# Side-chain swaps in a nanobody against a bacterial PqqD family protein

The target, a PqqD family protein: MSKIYRNPDVMWREEDESREQANAALEKGENAEDIGTSLLFSDGMMVTLNVLGTEIWKMCDGREVDEIVAELLTQFDVEADVLKNDVAGFLEELAEKGFIHYEE

The starting nanobody, numbered sequentially like the target: QVQLQESGGGLVQPGGSLRLSCAASGSISRLSMTGWYRQAPGKQRELVAAIYSSGSTEYADSVKGRFTISRDNAKNTVYLQMNSLKPEDTAVYYCTALGKFIAEYYWGQGTQVTVSS

The predicted pose of the binder on its target:
């Protein structure tokens, strides 16, 4: 399985106020997917991630995709195959945009 | 990247019905939300209806009881059934989608709905 790394030239940051807003919505059982909590920036490309996308991005630290999915499953009661497919698709998109890379 | 294409707009008399369709280029089951916004001339774009990955739905107060959002995951299509149409429903209707991880909306090109005698 390939290991997943954030590309070192990516600038990024979390937005504290937005993170607090998203966490407050989640505590109320409200949707927070449209609340951007981090901003990634590289080579003229910018992407805004929500809370879940931000957590996955942070886990791109040499982990394999199965390790990322396993960690997320400790926090969410969802079907594992669905989550794995969703995470894999997201990672492919980040790789295509130049934010992460894979190493064997 | 998701591409969205609306269809089903047109001219209809008050009290009539229309069904809008939105075809997506990717699997809609991987989206946290798909839905419809509308924009009338001189007004801000407003939410009409949304359907979430959980299956839960949300409607603007002005359309509750008259509009129904649904989806067909096998066809990657979201529908808006619009009944009891009023002149106030006249607008360009936009299909929209939100991914599960990226906090950005994808938008279609829009389809015109005109409710007039």
């Amino acid at each position: 399985m390939s290991k997943i790394y954030r590309n070192p030239d990516v600038m990024w940051r979390e937005e504290d106020e937005s993170r607090e807003q998203a966490n407050a919505a989640l505590e109320k059982g409200e949707n927070a997917e449209d609340i951007g909590t981090s901003l990634l920036f590289s080579d003229g490309m910018m992407v805004t991630l929500n809370v879940l996308g931000t957590e996955i991005w942070k886990m791109c630290d040499g982990r394999e995709v199965d390790e990322i999915v396993a960690e997320l499953l400790t926090q969410f009661d969802v079907e594992a195959d669905v989550l794995k497919n969703d995470v894999a698709g997201f990672l492919e998109e980040l790789a295509e945009k130049g934010f992460i890379h894979y190493e064997e | 990247q998701v591409q969205l294409q609306e269809s089903g707009g047109g001219l209809v008399q008050p009290g009539g019905s229309l069904r809008l369709s939105c075809a997506a280029s990717g699997s809609i089951s991987r989206l946290s939300m798909t839905g419809w916004y509308r924009q009338a001339p001189g007004k801000q774009r407003e939410l009409v209806a949304a359907i979430y990955s959980s299956g839960s739905t949300e409607y603007a107060d002005s359309v509750k009881g008259r509009f129904t959002i649904s989806r067909d995951n096998a066809k990657n299509t979201v529908y808006l059934q619009m009944n009891s149409l009023k002149p106030e429903d006249t607008a360009v209707y936009y299909c929209t989608a939100l991914g599960k991880f990226i906090a950005e909306y994808y938008w279609g090109q829009g389809t015109q709905v005109t409710v007039s005698s």

Every structure and binding outcome here is a prediction, and nothing has been measured.

## I28->A + R30->K + Y52->R + F101->M

How does this mutant affect binding, compared with the starting nanobody? Predicted binding improves, and it becomes the reference.

In the binder's CDR1, A28 rests against target E92 where isoleucine had no steady contact, K30 settles against target D86, and S27 gains a hydrogen bond to target E93. In CDR2, R52 forms a salt bridge with target E33, which tyrosine could not do. In CDR3, M101 keeps phenylalanine's backbone hydrogen bond to target N50 and its seat among target L52, G53, I56, D86 and F90, giving up only V87. The new polar contacts may help, but no swap can be credited alone.

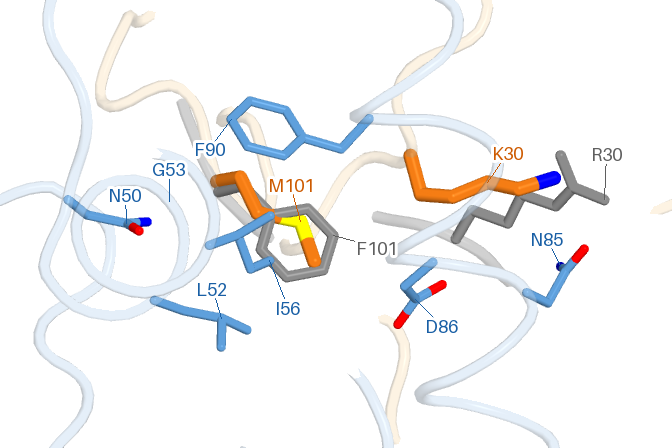
F101->M and R30->K near target N50, I56, D86 and F90, with old side chains gray, new ones orange and target residues blue. In every panel, a dashed line is a polar contact in that particular model; the discussion ignores those that don't recur across predictions.

## R52->L + M101->Y + I102->R + A103->L

With these swaps, would the complex be more or less stable? Far less stable, the prediction says.

No reliable binding pose emerges, so we can reason only from the reference. Leucine cannot keep the salt bridge to target E33, and arginine brings charge to the greasy patch at target V47 and F90.

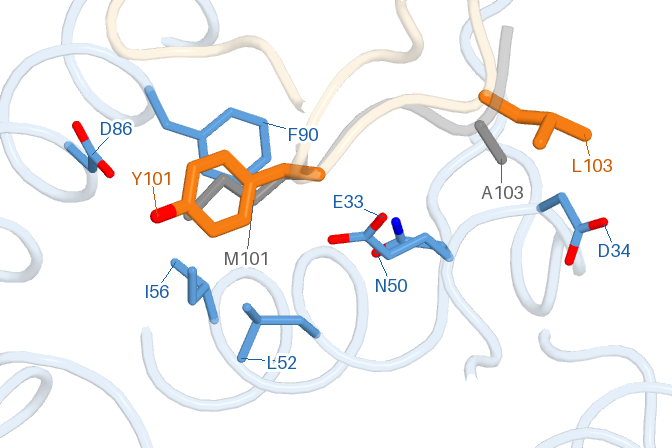
M101->Y and A103->L with target D34, N50, I56 and F90.

## K100->R + E104->M

Is this mutant expected to keep, gain or lose binding? It is likely to lose a great deal.

Its placement on the target is uncertain. In the reference, binder K100 forms a salt bridge with target D86, while E104 only grazes target M46, V47 and T48. Arginine preserves the charge, so its shape may matter, or the fault may lie with methionine.

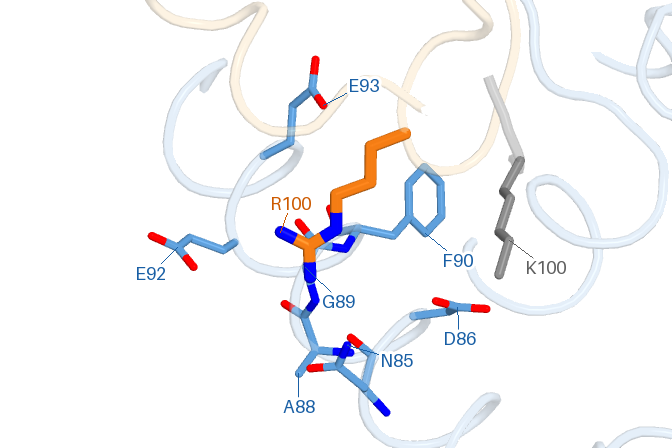
K100->R, laid onto the reference pose, near target N85, D86 and F90.

## G99->H + Y105->L

What does this pair of CDR3 swaps do to binding? Predicted binding suffers.

H99 hydrogen-bonds to target E93, and binder K30 gains a salt bridge there, but binder S27 loses its own bond to E93. Leucine, lacking tyrosine's ring and hydroxyl, gives up both packing and hydrogen bonding with target D34. The gains apparently do not cover the losses.

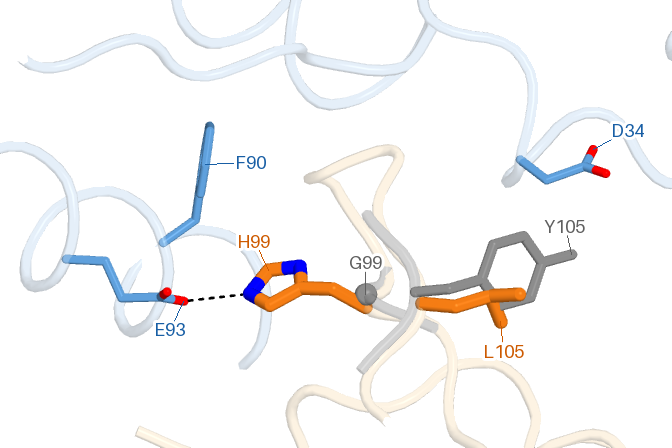
G99->H and Y105->L with target D34, F90 and E93.

## G99->F + A103->V

Would these larger side chains make the complex more or less stable? Less stable, as modelled.

F99 reaches target E93 and V103 adds packing on target T48. However, binder K100 loses its backbone hydrogen bond to target N50, I102 leaves target V47, and S27 loses its bond to target E93. The added bulk may unseat the loop.

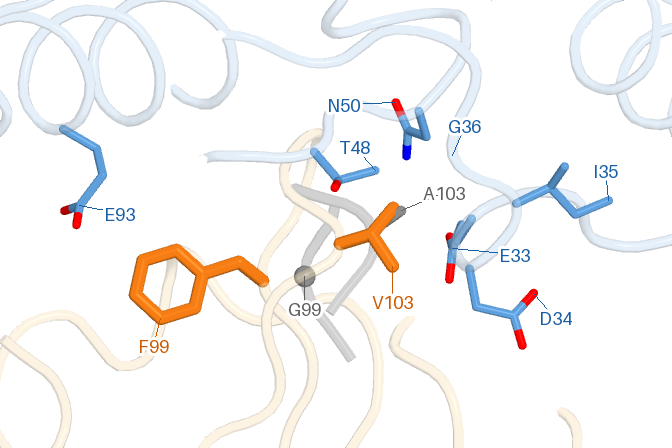
A103->V and G99->F with target D34, T48, N50 and E93.

## A28->N + S29->R + R52->L + E104->M

Should we expect binding to be kept, gained or lost? A large loss is likely.

The prediction settles on no convincing pose. The swaps replace the binder serine that hydrogen-bonds to target E93 and the arginine paired with target E33, but we cannot apportion the blame.

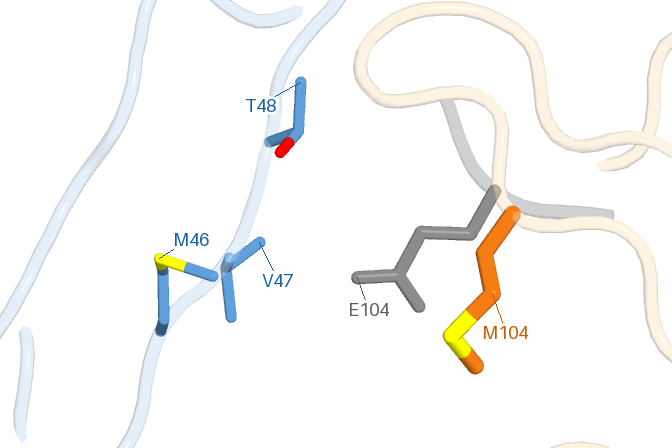
E104->M, laid onto the reference pose, beside target M46, V47 and T48.

## A28->G + K30->Y

What is the effect of these CDR1 swaps? Computed binding suffers.

Y30 lies against target D86 and G89 and hydrogen-bonds to E93, while binder S27 loses its bond to that glutamate. G28 lacks alanine's methyl group and no longer touches target E92. Glycine may also loosen the loop.

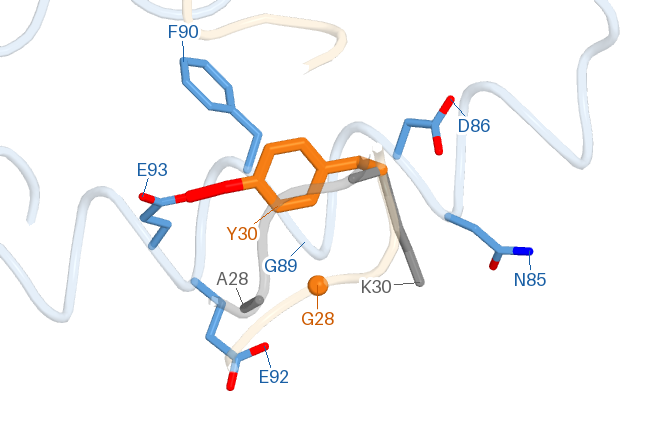
K30->Y and A28->G with target D86, G89, E92 and E93.

## S27->P + Y105->H

If these went into the binder, would the complex be more or less stable? Much less stable, by prediction.

Neither new residue holds a steady contact. Proline cannot donate serine's hydrogen bond to target E93, and the shorter histidine loses tyrosine's hold on target D34. New bonds from binder K30 to target E93 and binder S32 to target E33 seem not to compensate.

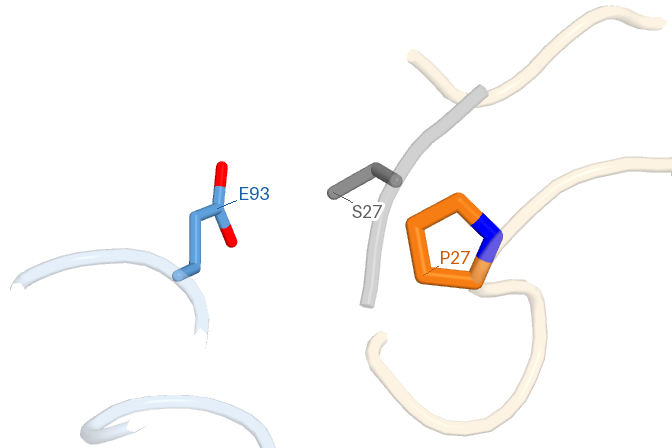
S27->P beside target E93.

## A28->V + A103->Y

Is this mutant likely to keep, gain or lose binding? It is expected to lose heavily.

V28 drops the contact with target E92. Y103 retains the backbone hydrogen bond to target T48 but stops packing on N50, and binder Y105 lets go of target D34. A ring at 103 plausibly crowds its neighbour out.

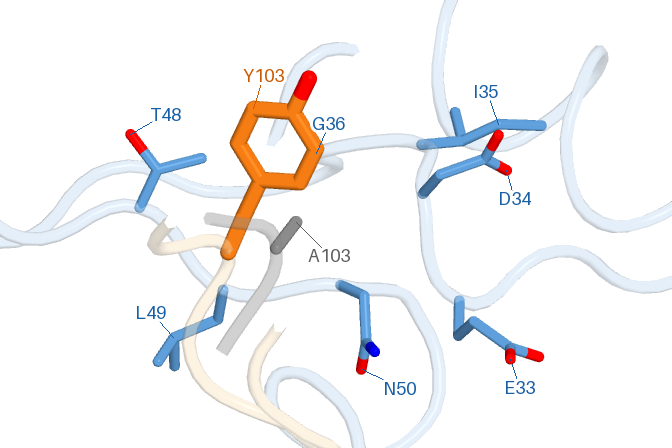
A103->Y with target D34, T48 and N50.

## S32->V + Y105->G

How does binding respond to this pair? In the prediction, it suffers badly.

There is no trustworthy pose to inspect. In the reference, binder S32 and Y105 meet the acidic target loop at E33 and D34, and neither replacement offers it a hydroxyl.

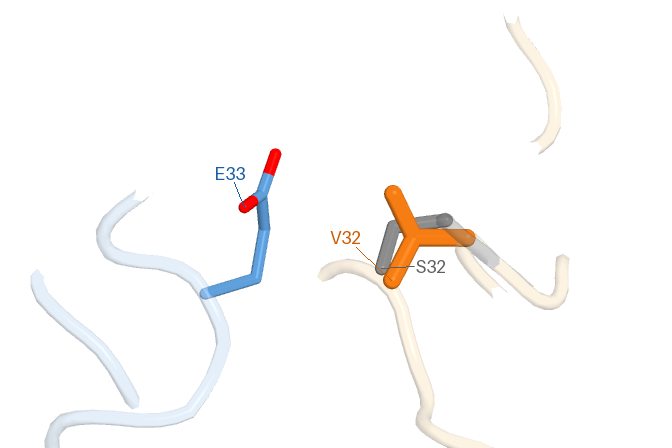
S32->V beside target E33.

## K30->A + L31->F

Would this mutant form a more or a less stable complex? A more stable one is predicted, and it becomes the reference.

A30 only brushes target D86, where lysine packed, and binder residue 31 has no steady target contact before or after. Binder S29 gains packing on target E93. The contacts hardly explain the improvement, though CDR1 may adopt a better shape.

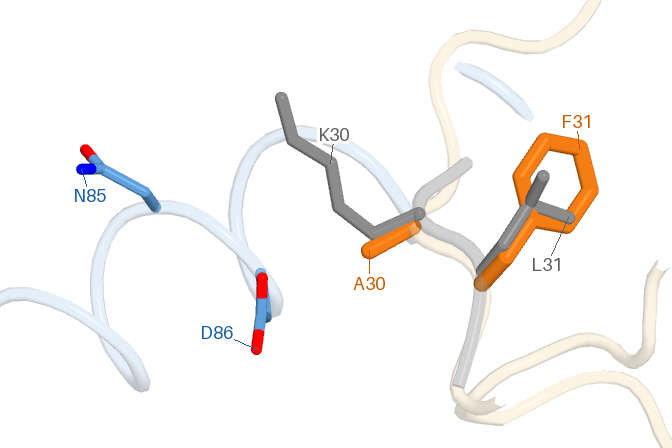
K30->A and L31->F with target N85 and D86.

## S29->G + S32->Q + L98->D + K100->R

Do we expect this mutant to keep, gain or lose binding? It is likely to lose much of it.

No dependable pose is found. Binder L98 packed on target E33 and D34, which an aspartate would probably repel, and the lysine paired with target D86 is again replaced.

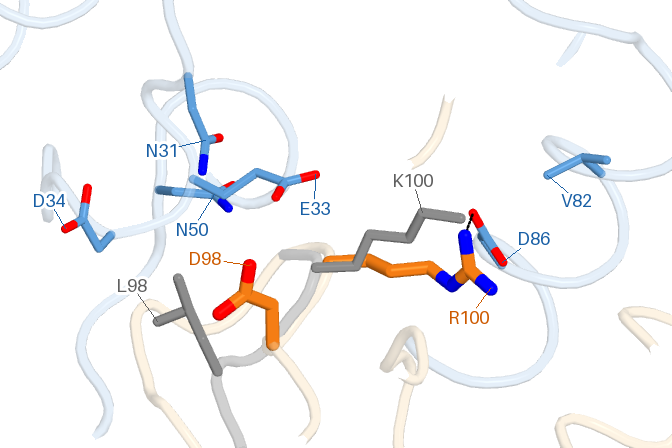
K100->R and L98->D with target E33, D34, N50 and D86.

## A28->V + R52->K + E104->L + Y105->F

What do these swaps do to binding? Modelled binding falls sharply.

The pose is too uncertain to read. Leucine and phenylalanine cannot make the side-chain hydrogen bonds that binder E104 makes to the target T48 backbone and Y105 makes to target D34, which may contribute.

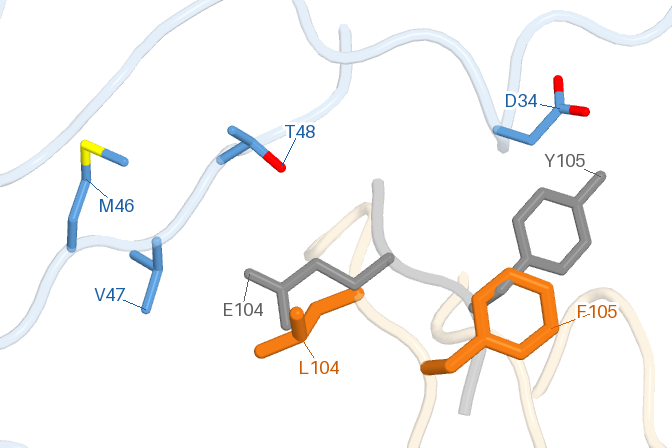
E104->L and Y105->F with target D34, V47 and T48.

## A30->G + I102->Y

With these in place, is the complex more or less stable? More stable, as computed, so this is the new reference.

Y102 keeps isoleucine's contacts with target V47, F90 and E93, extends to L49 and K97, and hydrogen-bonds to E93. A ring tipped with a hydroxyl seems well suited to a greasy patch with a charged rim. G30 makes no steady contact, but CDR1 shifts: binder S29 now meets target F90 and adds a hydrogen bond to E93, while S27 loses its own. Either swap could contribute.

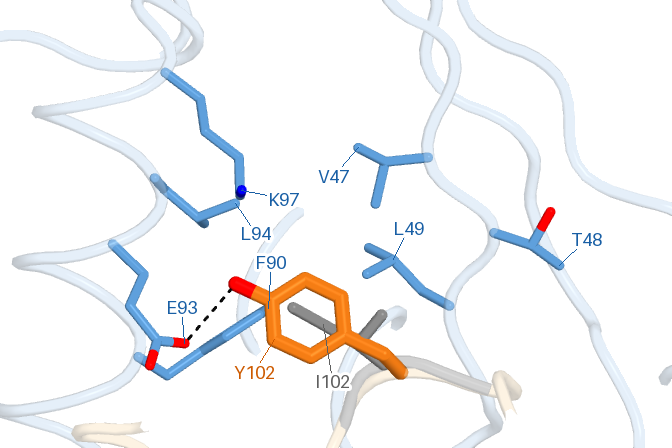
I102->Y with target V47, L49, F90, E93 and K97.

## T34->M + G99->R + M101->F + Y102->Q

Is binding expected to be kept, gained or lost here? Some is likely to be lost.

Binder M34 stays off the target, and F101 regains target V87. Q102 keeps a hydrogen bond to target E93 but loses the ring's reach to L49 and K97. R99 pairs with target E93 yet sits near the like-charged K97, and binder K100 and A103 lose contacts with target N50. Lost packing and a displaced loop are both plausible causes.

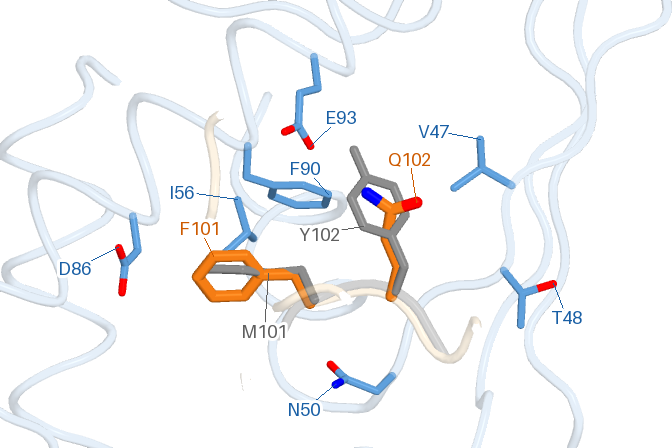
M101->F and Y102->Q with target V47, N50, I56, F90 and E93.

## S29->R + A103->V

How does this pair affect binding? Predicted binding suffers greatly.

R29 forms a salt bridge with target E93 but gives up serine's hydrogen bonds there and its packing on target F90. Binder A28 also comes away from target G89 and E93. V103 keeps alanine's contacts and adds packing on target T48, so the visible damage lies in CDR1, though valine is not cleared.

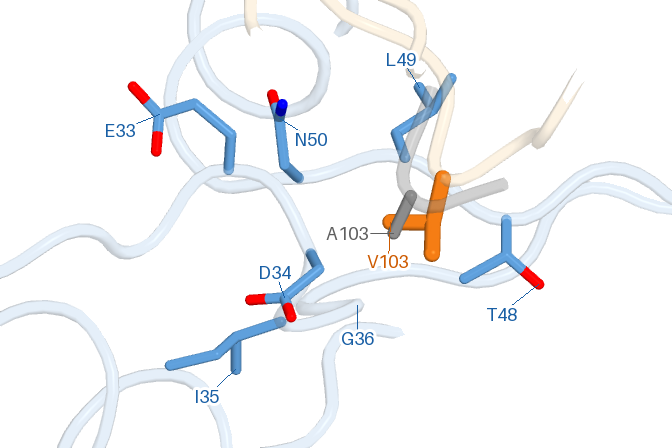
A103->V with target D34, T48 and N50.

## G99->Q + A103->I

Would these swaps leave the complex more or less stable? Far less stable, according to the prediction.

Q99 hydrogen-bonds to target E93, and I103 spreads onto target I35, G36 and T48. Yet binder K100 again loses its backbone bond to target N50, and Y102 stops packing on target E93. Extra contacts may come at the price of the loop's fit.

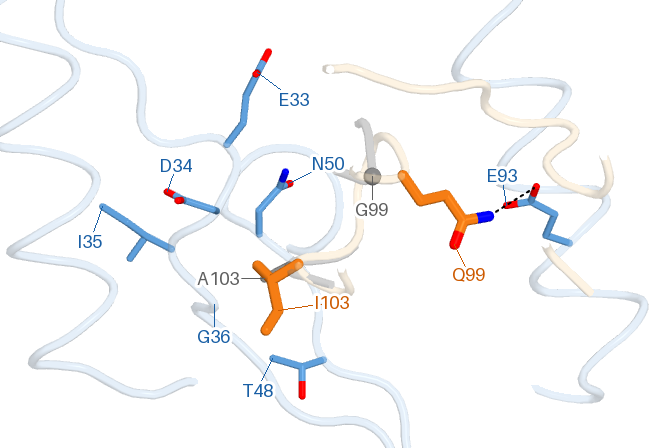
A103->I and G99->Q with target I35, G36, T48, N50 and E93.

## S29->H + L98->K

Should this mutant keep, gain or lose binding? A steep loss is expected.

K98 gains a salt bridge and a hydrogen bond with target E33, but binder R52 leaves target N31. H29 touches target D86 and E93 while losing serine's hydrogen bonds to E93 and its contact with F90. Matching charges apparently cannot offset these losses.

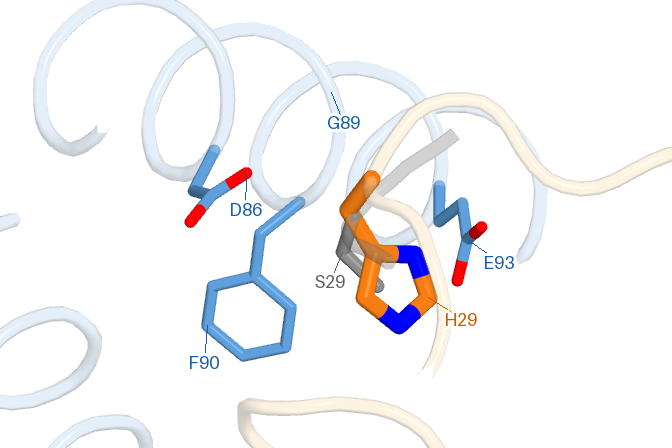
S29->H with target D86, G89, F90 and E93.

## What this target wants from a binder

The best design carries I28->A + R30->G + L31->F + Y52->R + F101->M + I102->Y. It is predicted to bind far better than the start, with a confidently modelled interface.

Its sequence: QVQLQESGGGLVQPGGSLRLSCAASGSASGFSMTGWYRQAPGKQRELVAAIRSSGSTEYADSVKGRFTISRDNAKNTVYLQMNSLKPEDTAVYYCTALGKMYAEYYWGQGTQVTVSS

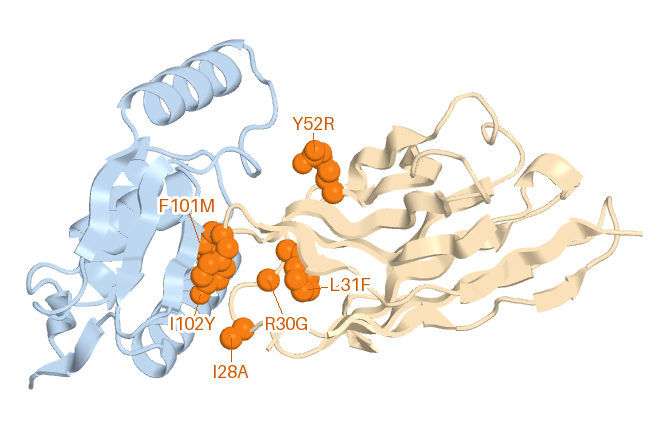
The whole final complex, with the target pale blue, the binder pale orange and side chains that differ from the start as orange spheres.

The predictions favor a CDR3 whose backbone bonds to target T48 and N50. Along it, they favor lysine at 100 for target D86, hydrophobic methionine at 101 against target I56 and F90, and tyrosine at 102 spanning target V47 to K97. The target's E33 and D34 loop is met by binder S32, R52, L98 and Y105. In CDR1, small residues at 28 to 30 are favored, with A28 and S29 hydrogen-bonding to target E93.

The predictions discourage enlarging binder G99 or A103, replacing S29, K100 or Y105, and placing an acid near the target's acidic loop. Because swaps always came in groups, these are trends rather than verdicts on single residues. Even so, several mutants gain a salt bridge or extra packing and still fare worse, which suggests that preserving the loops' fit matters more than adding contacts.